# Mutating a nanobody against a Mediterranea massiliensis AMP-binding protein

The target is an AMP-binding protein from Mediterranea massiliensis, possibly a single domain of it.

Target sequence: MKKKNDADMLAVIARASNCHAMRPALVLDDRTYTYQELFGLAGSICETLRNLKEDIIGITAENCIETYASILAVLFSGKTYVMLHPDYPAERNCRIARQSGIGLLLYRHCPKFCVNGNRIQL

Starting nanobody, numbered sequentially rather than by an antibody scheme: QVQLVESGGGLVQAGGSLRLSCAASGRTDILRIMGWFRQAQGKEREFVATISLSGGSTYYTNSVKGRFTISRDDATNTVYLQMNSLKPEDTAIYYCAARVVYPINGYDDEKSYNYWGQGTQVTVSS

Folding the sequences together gives this model.
């Protein structure tokens, strides 16, 4: 039931993004982004993720479009994401990353913590 | 993962031409955009030109439009920068760069380029 509801939700969100491409989807500090911009970035990240073998993807929780687009991209690619929070002590994020088995970290700004595996700056 | 190797730099007189090459190797299937940045002595690195690897769309900084042409050879994963009508202010180390995601805010965002070459010196004498 939960998996079916999640897939239905993603399909509804994708259809809404097509119908409302130029409308505001996200407002961050000093900029408004359209659905086309958000889902365009998410689609690009998703294509890259599909070419990669890593299944557990770390995402640094930053207040930027890249974070939200990464979450969508991981979900659309059928992979699992784990959030790492810059406000946590570095050792806590490193422990979460180790215990979660993160193989790839997506981030916008260089994090203060280390993760084993690959990194892609967005 | 991905290695970028530049070639073709050198010394040329003002008004002359050079062609830079950047060969990509390794996991090149994840690359979306390749391009060139340059850094003159004592200055910050600046955007020069990019090319999209899926549609071939190109973008140039204003100071090189009409003089520089970026192109690619899909078969060899090589990108070229043809530099014509060179000026002394074009003197710089030219870096090849590649990114794995299409830009949202612009192709000139240096921080979003995931892979960089070692650089090749271009010197334009007056």
């Amino acid at each position: 039931m939960k998996k079916k509801n999640d897939a239905d939700m993603l399909a509804v969100i994708a259809r809404a993004s097509n119908c409302h491409a130029m409308r505001p989807a996200l407002v961050l500090d000093d900029r408004t982004y359209t659905y086309q911009e958000l889902f365009g970035l998410a689609g690009s990240i998703c294509e890259t993720l599909r070419n990669l073998k890593e299944d557990i993807i770390g995402i640094t929780a930053e207040n930027c479009i890249e974070t939200y687009a990464s979450i969508l991209a991981v979900l659309f690619s059928g992979k699992t994401y784990v959030m790492l929070h810059p406000d946590y002590p570095a050792e806590r994020n490193c422990r979460i990353a180790r215990q979660s088995g993160i193989g790839l970290l997506l981030y916008r700004h260089c994090p203060k913590f280390c993760v084993n595996g690959n990194r892609i700056q967005l | 993962q991905v290695q970028l190797v530049e070639s073709g730099g050198g010394l040329v007189q003002a008004g002359g031409s050079l062609r830079l090459s950047c060969a990509a190797s390794g996991r090149t299937d994840i690359l979306r955009i390749m391009g060139w940045f340059r850094q003159a002595q004592g200055k910050e690195r600046e955007f020069v030109a990019t090319i999209s690897l899926s549609g071939g769309s190109t973008y140039y900084t204003n100071s090189v439009k009409g003089r520089f042409t970026i192109s690619r050879d899909d078969a060899t994963n090589t990108v070229y920068l043809q530099m014509n009508s060179l000026k002394p202010e074009d003197t710089a180390i030219y870096y090849c760069a590649a990114r794995v995601v299409y830009p949202i805010n612009g192709y000139d965002d240096e921080k979003s380029y995931n892979y960089w070459g070692q650089g090749t010196q271009v010197t334009v004498s007056s």

Every structure and every effect on binding described here is a computed prediction, not a measurement.

1. When I104N+S112Y is modeled, the complex is destabilized. In the starting binder's CDR3 loop, Ile104 rests against target Tyr33, Glu37, Leu41 and Ile65, while Ser112 hydrogen-bonds to target Arg108 and the Leu122 backbone. The candidate cannot be placed reliably on the target. Polar asparagine probably suits the largely hydrophobic patch poorly, though the bulky tyrosine may also contribute.

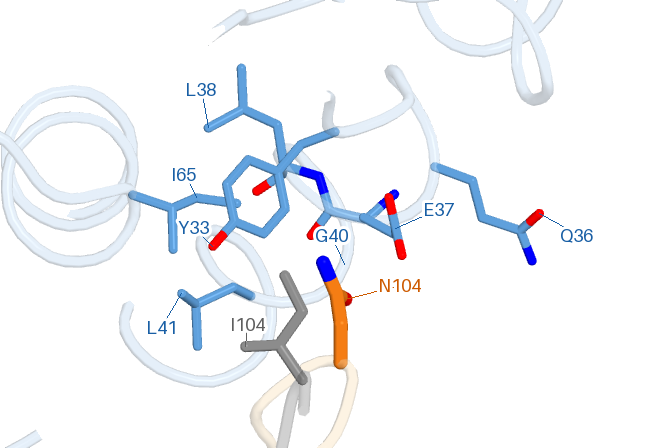
I104N overlaid on the earlier pose near target Tyr33, Glu37, Leu41 and Ile65, with the old side chain gray, the new one orange and target residues blue. Here and below, any dashes link polar atoms that lie close in one sampled model; the text follows the consensus of the predictions, so the two can differ.

2. Predicted affinity for V101M+N105Q declines from the starting design. In CDR3, binder Val101 lies against target Ile45, and binder Asn105 hydrogen-bonds to target Arg31. Both replacements keep the general chemistry but are longer, which may disturb a close fit. No dependable binding mode emerges to test that idea.

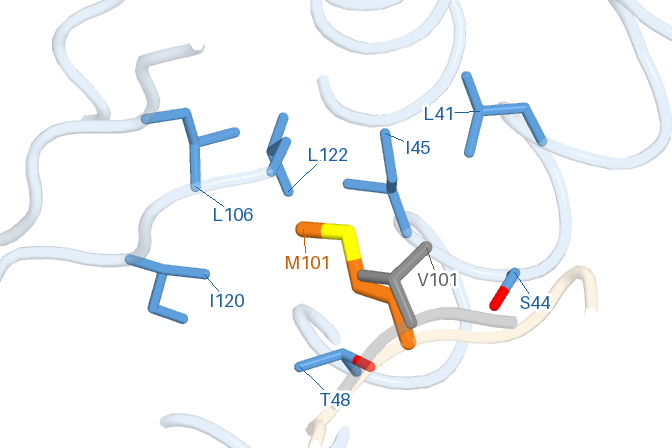
V101M overlaid on the earlier pose, near target Ile45, Ile120 and Leu122.

3. With S112M+N114I, binding drops, per the model. Late in CDR3, binder Asn114 hydrogen-bonds to the backbone of target Gln121, next to the bonds made by binder Ser112. Methionine and isoleucine lack the polar groups such side-chain bonds need, a plausible cost, although the candidate's position remains uncertain.

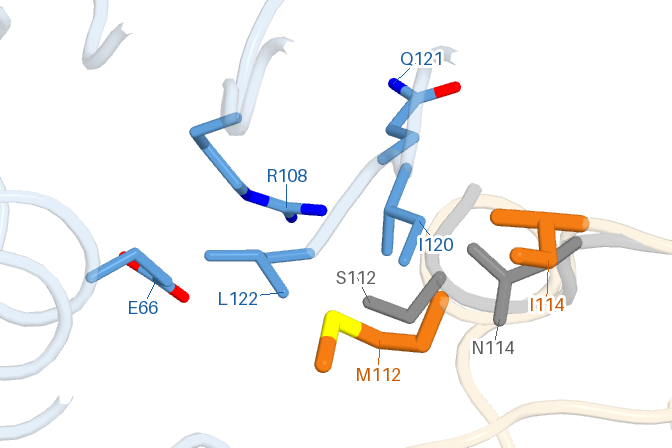
S112M+N114I overlaid on the earlier pose, near target Arg108, Gln121 and Leu122.

4. Modeling R32N+V100H gives a less stable complex. Binder Arg32, in CDR1, only grazes target Glu47, Thr48 and Asn51. Binder Val100, in CDR3, makes a backbone hydrogen bond to target Thr48 and nestles against Thr48 and Ile120. Histidine may be too large and polar for that space, but no clear pose is found, and a charge is removed as well.

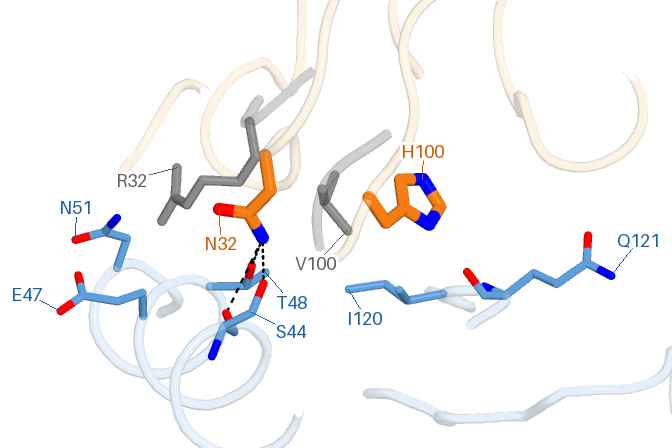
R32N+V100H, with target Glu47, Thr48, Asn51 and Ile120.

5. For K111S+S112N, computed affinity falls below that of the starting design. Binder Lys111, in CDR3, only brushes target Arg108 and Gln121. Asparagine at 112 can still form hydrogen bonds, but perhaps not with serine's geometry. The model does not settle on a placement, so the cause stays open.

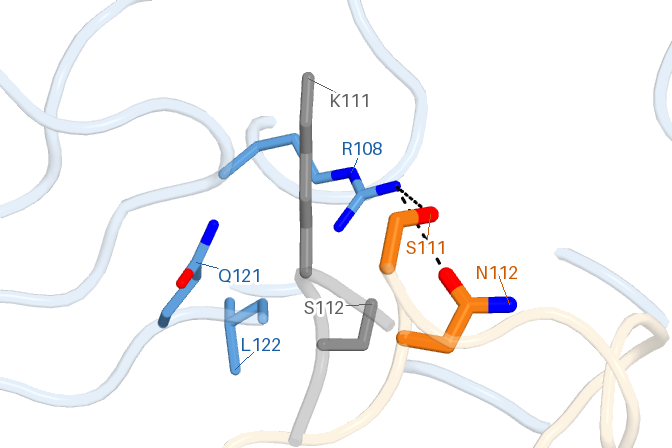
K111S+S112N, with target Arg108, Gln121 and Leu122.

6. Given I104G+N105Q, predicted binding weakens, and the pose is unresolved. Glycine removes the binder side chain that covers target Tyr33, Leu41 and Ile65, and it makes the loop more flexible. Glutamine again lengthens the partner of target Arg31. Lost hydrophobic contact is a likely explanation, though neither mutation is tested alone.

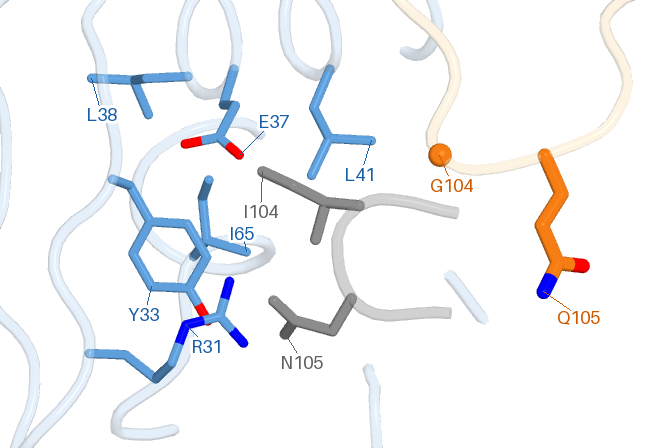
I104G+N105Q, with target Arg31, Tyr33, Leu41 and Ile65.

7. When D29T+Y102L is modeled, the complex loses stability. Binder Asp29, in CDR1, has only a glancing contact with target Asn51. Binder Tyr102, in CDR3, leans on target Ser44 and forms a backbone hydrogen bond with it. Leucine could in principle do both, so these contacts do not explain why the candidate lacks a convincing pose.

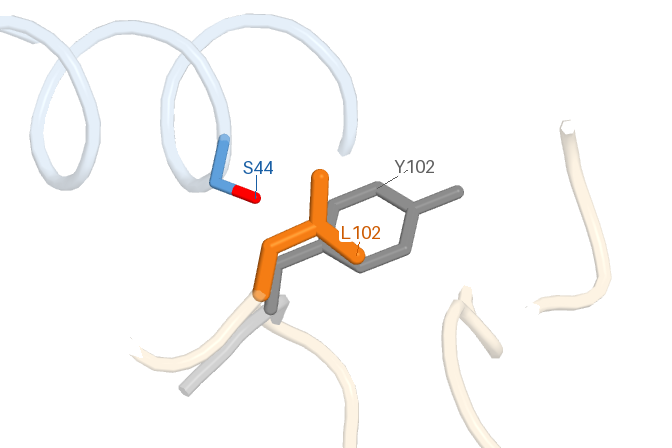
Y102L beside target Ser44.

8. Predicted affinity for N105R+K111Y improves greatly over the starting design. Binder residue 105 trades its hydrogen bond to target Arg31 for a salt bridge with target Glu66. The new arginine also lies along target Arg108 despite their like charges, an arrangement that flat guanidinium groups can tolerate. Binder Tyr111, like the lysine before it, only skims target Arg108 and Gln121. The contacts point to Arg105 as the main gain, but removing the lysine's charge near target Arg108 may help too. Both mutations are carried forward.

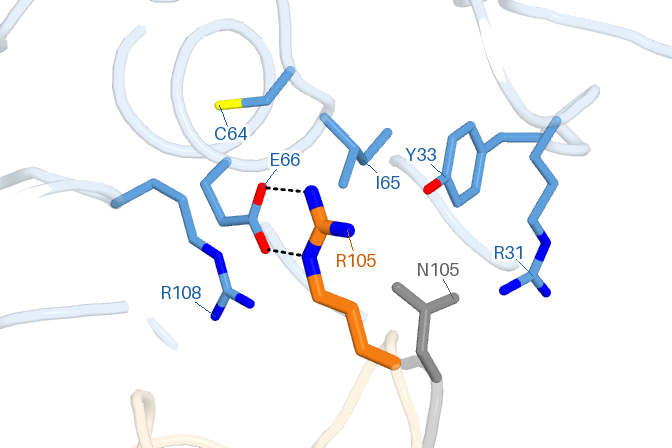
N105R, with target Arg31, Glu66 and Arg108.

9. With V100P+R105G, modeled binding drops sharply from the best design so far. Glycine at binder position 105 can neither pair with target Glu66 nor lie against Arg108. Proline constrains the binder backbone where it meets target Thr48. Either could matter, and the candidate yields no trustworthy pose.

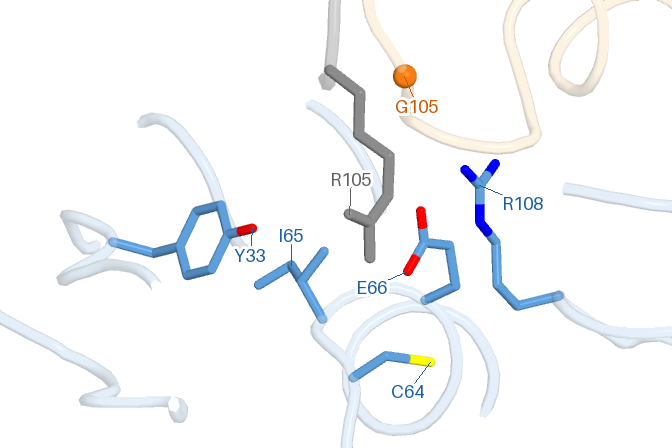
R105G overlaid on the earlier pose, near target Glu66 and Arg108.

10. In the model, I30T+Y102W strongly destabilizes the complex. Binder Ile30, in CDR1, makes a hydrophobic contact with target Leu52, for which threonine is smaller and more polar. Tryptophan adds bulk beside target Ser44. Weaker packing and crowding are both possible, since the resulting arrangement is uncertain.

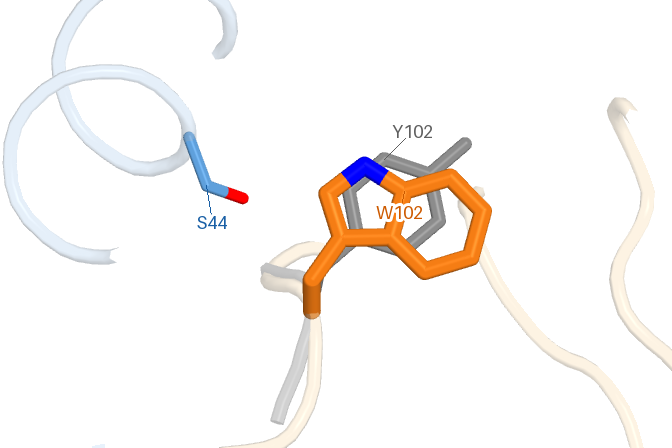
Y102W beside target Ser44.

11. For R32N+D109P, expected affinity declines steeply. In the best design so far, binder Arg32 lies against target Glu47 and forms a salt bridge with it, while binder Asp109, in CDR3, pairs with target Arg108. Both replacements are neutral, and proline also restricts the loop. Losing charge complementarity probably explains why no well-defined complex appears.

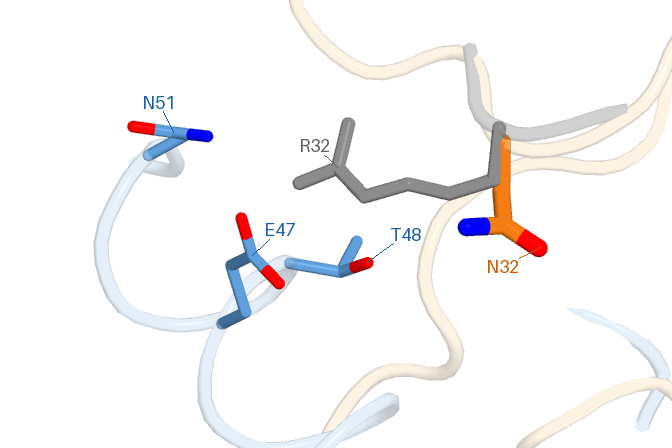
R32N overlaid on the earlier pose, near target Glu47, Thr48 and Asn51.

12. Given R32L+I104E, binding falls far, per the model, and the placement is unreliable. Leucine at binder position 32 cannot form the salt bridge with target Glu47. Glutamate at 104 brings a negative charge to the patch around target Leu41 and Ile65, close to acidic Glu37. Both mutations appear to mismatch the surfaces they face.

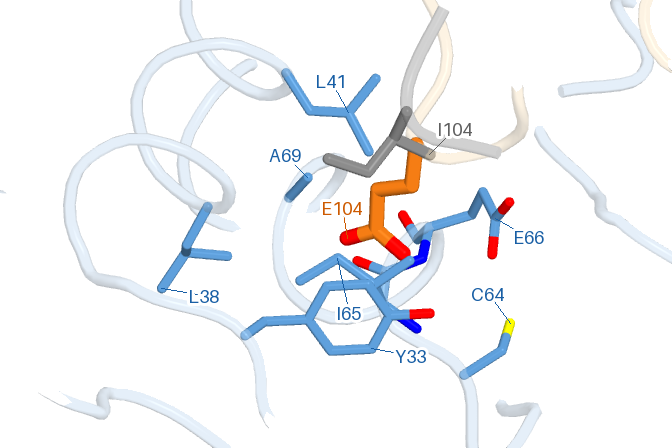
I104E overlaid on the earlier pose, near target Tyr33, Leu41, Ile65 and Glu66.

13. When Y102L+S112G is modeled, the complex is stabilized. Binder Leu102 keeps both the backbone hydrogen bond and the packing with target Ser44. Binder Ser112 by now only grazes target Arg108, Gln121 and Leu122, so glycine gives up little and stays lightly against Gln121 and Leu122. Neighboring binder Tyr111 gains packing against target His109 and Gln121, perhaps because glycine lets the loop adjust. Y102L also appears in the weaker candidate 7, so its effect may depend on the accompanying residues. Both mutations are carried forward.

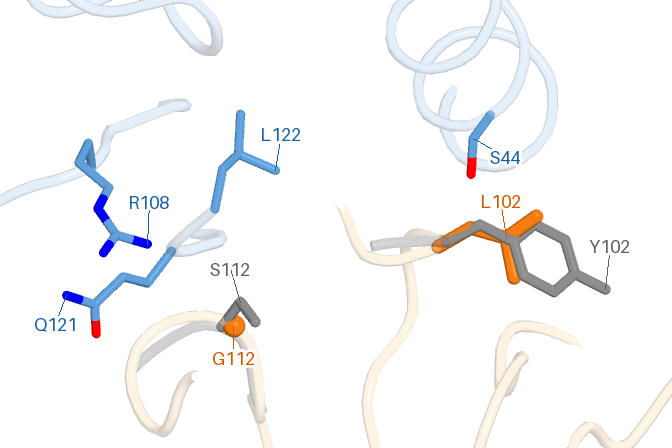
Y102L+S112G, with target Ser44, Arg108, Gln121 and Leu122.

14. Computed affinity for D29Y+V100T declines greatly from the best design so far. Binder Asp29 has no persistent target contact at this stage, and tyrosine adds one with target Asn51. Binder Thr100 keeps the backbone hydrogen bond to target Thr48 but loses the packing against Thr48 and Ile120. Threonine resembles valine in shape, with a hydroxyl replacing a methyl group, which suggests that this site needs nonpolar character as well as fit.

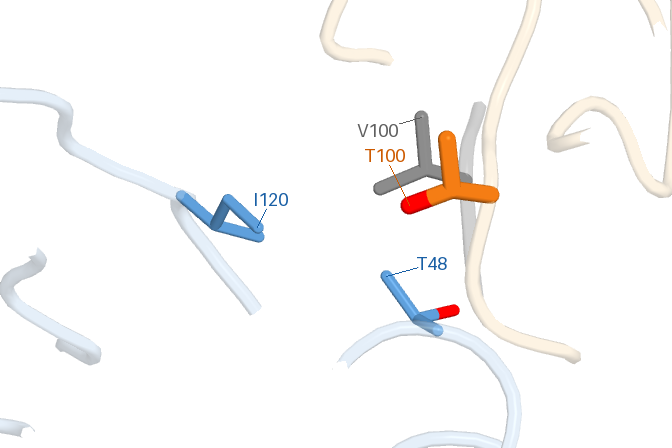
V100T, with target Thr48 and Ile120.

15. With V100P+R105K, predicted binding drops sharply. Binder Pro100 retains the backbone hydrogen bond and the contact with target Ile120, but no longer rests against Thr48. Binder Lys105 keeps the salt bridge with target Glu66 and remains near the like charge of Arg108, without arginine's packing against it. Binder Asn114 gains contact with target Ile120 and Gln121, which does not compensate. Preserving the polar bonds seems insufficient when the packing around them is lost.

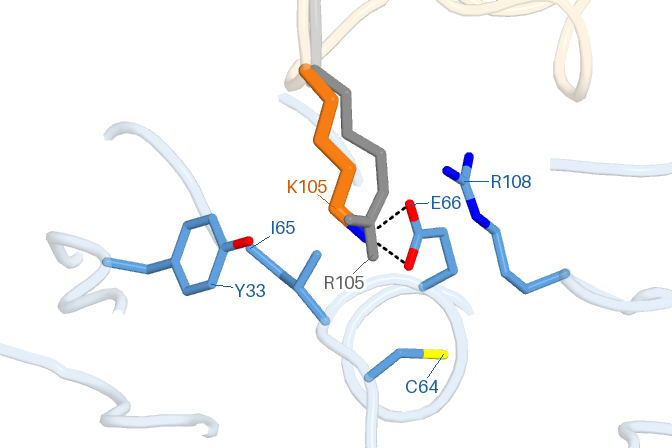
R105K, with target Glu66 and Arg108.

16. Modeling I104H+R105S leaves the complex much less stable. Binder His104 only brushes target Glu37 and Leu41, no longer reaching Tyr33 or Ile65, and binder Ser105 holds no lasting contact. Elsewhere, binder Leu102 loses its packing with target Ser44, and binder Tyr111 with target His109 and Gln121. These wider losses suggest that positions 104 and 105 together anchor the rest of CDR3.

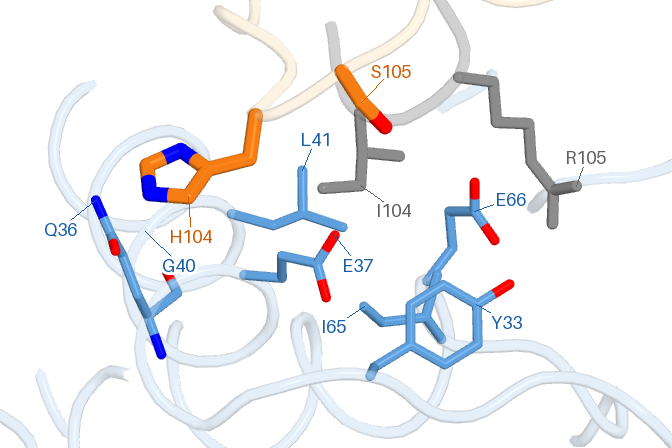
I104H+R105S, with target Tyr33, Glu37, Leu41, Ile65 and Glu66.

The best design overall is candidate 13, which carries Y102L+N105R+K111Y+S112G. It is predicted to bind far better than the starting nanobody, with moderate confidence in the modeled interface.

Final sequence: QVQLVESGGGLVQAGGSLRLSCAASGRTDILRIMGWFRQAQGKEREFVATISLSGGSTYYTNSVKGRFTISRDDATNTVYLQMNSLKPEDTAIYYCAARVVLPIRGYDDEYGYNYWGQGTQVTVSS

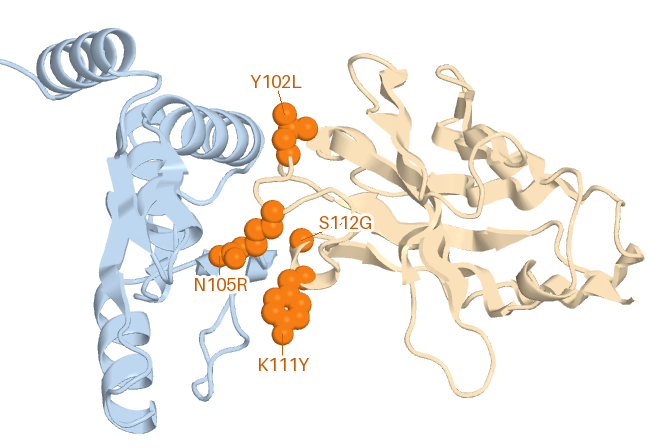
The whole final complex, with the target pale blue, the binder pale orange and side chains that differ from the start as orange spheres.

The predictions favor a binder whose CDR3 lays nonpolar side chains along the target's helical surface. Binder Val100 meets target Thr48 and Ile120, Val101 meets Ile45 and Leu122, Leu102 meets Ser44, and Ile104 covers Tyr33, Glu37, Leu41 and Ile65. Backbone hydrogen bonds at binder positions 100 and 102 secure this stretch.

Around it, the predictions favor complementary charges: binder Arg105 with target Glu66, binder Arg32 with target Glu47, and binder Asp109 with target Arg108. Binder Tyr111, next to a flexible Gly112, spreads over target Arg108, His109 and Gln121. Binder Arg27 and Asn114 add hydrogen bonds to the backbones of target Asn51 and Gln121, respectively.

The predictions disfavor polar residues or proline at binder position 100, polar residues or glycine at 104, exchanging Arg105 for lysine or a small residue, and removing the charges at 32 and 109. Because every candidate changes a pair of residues, each single-position preference remains an inference.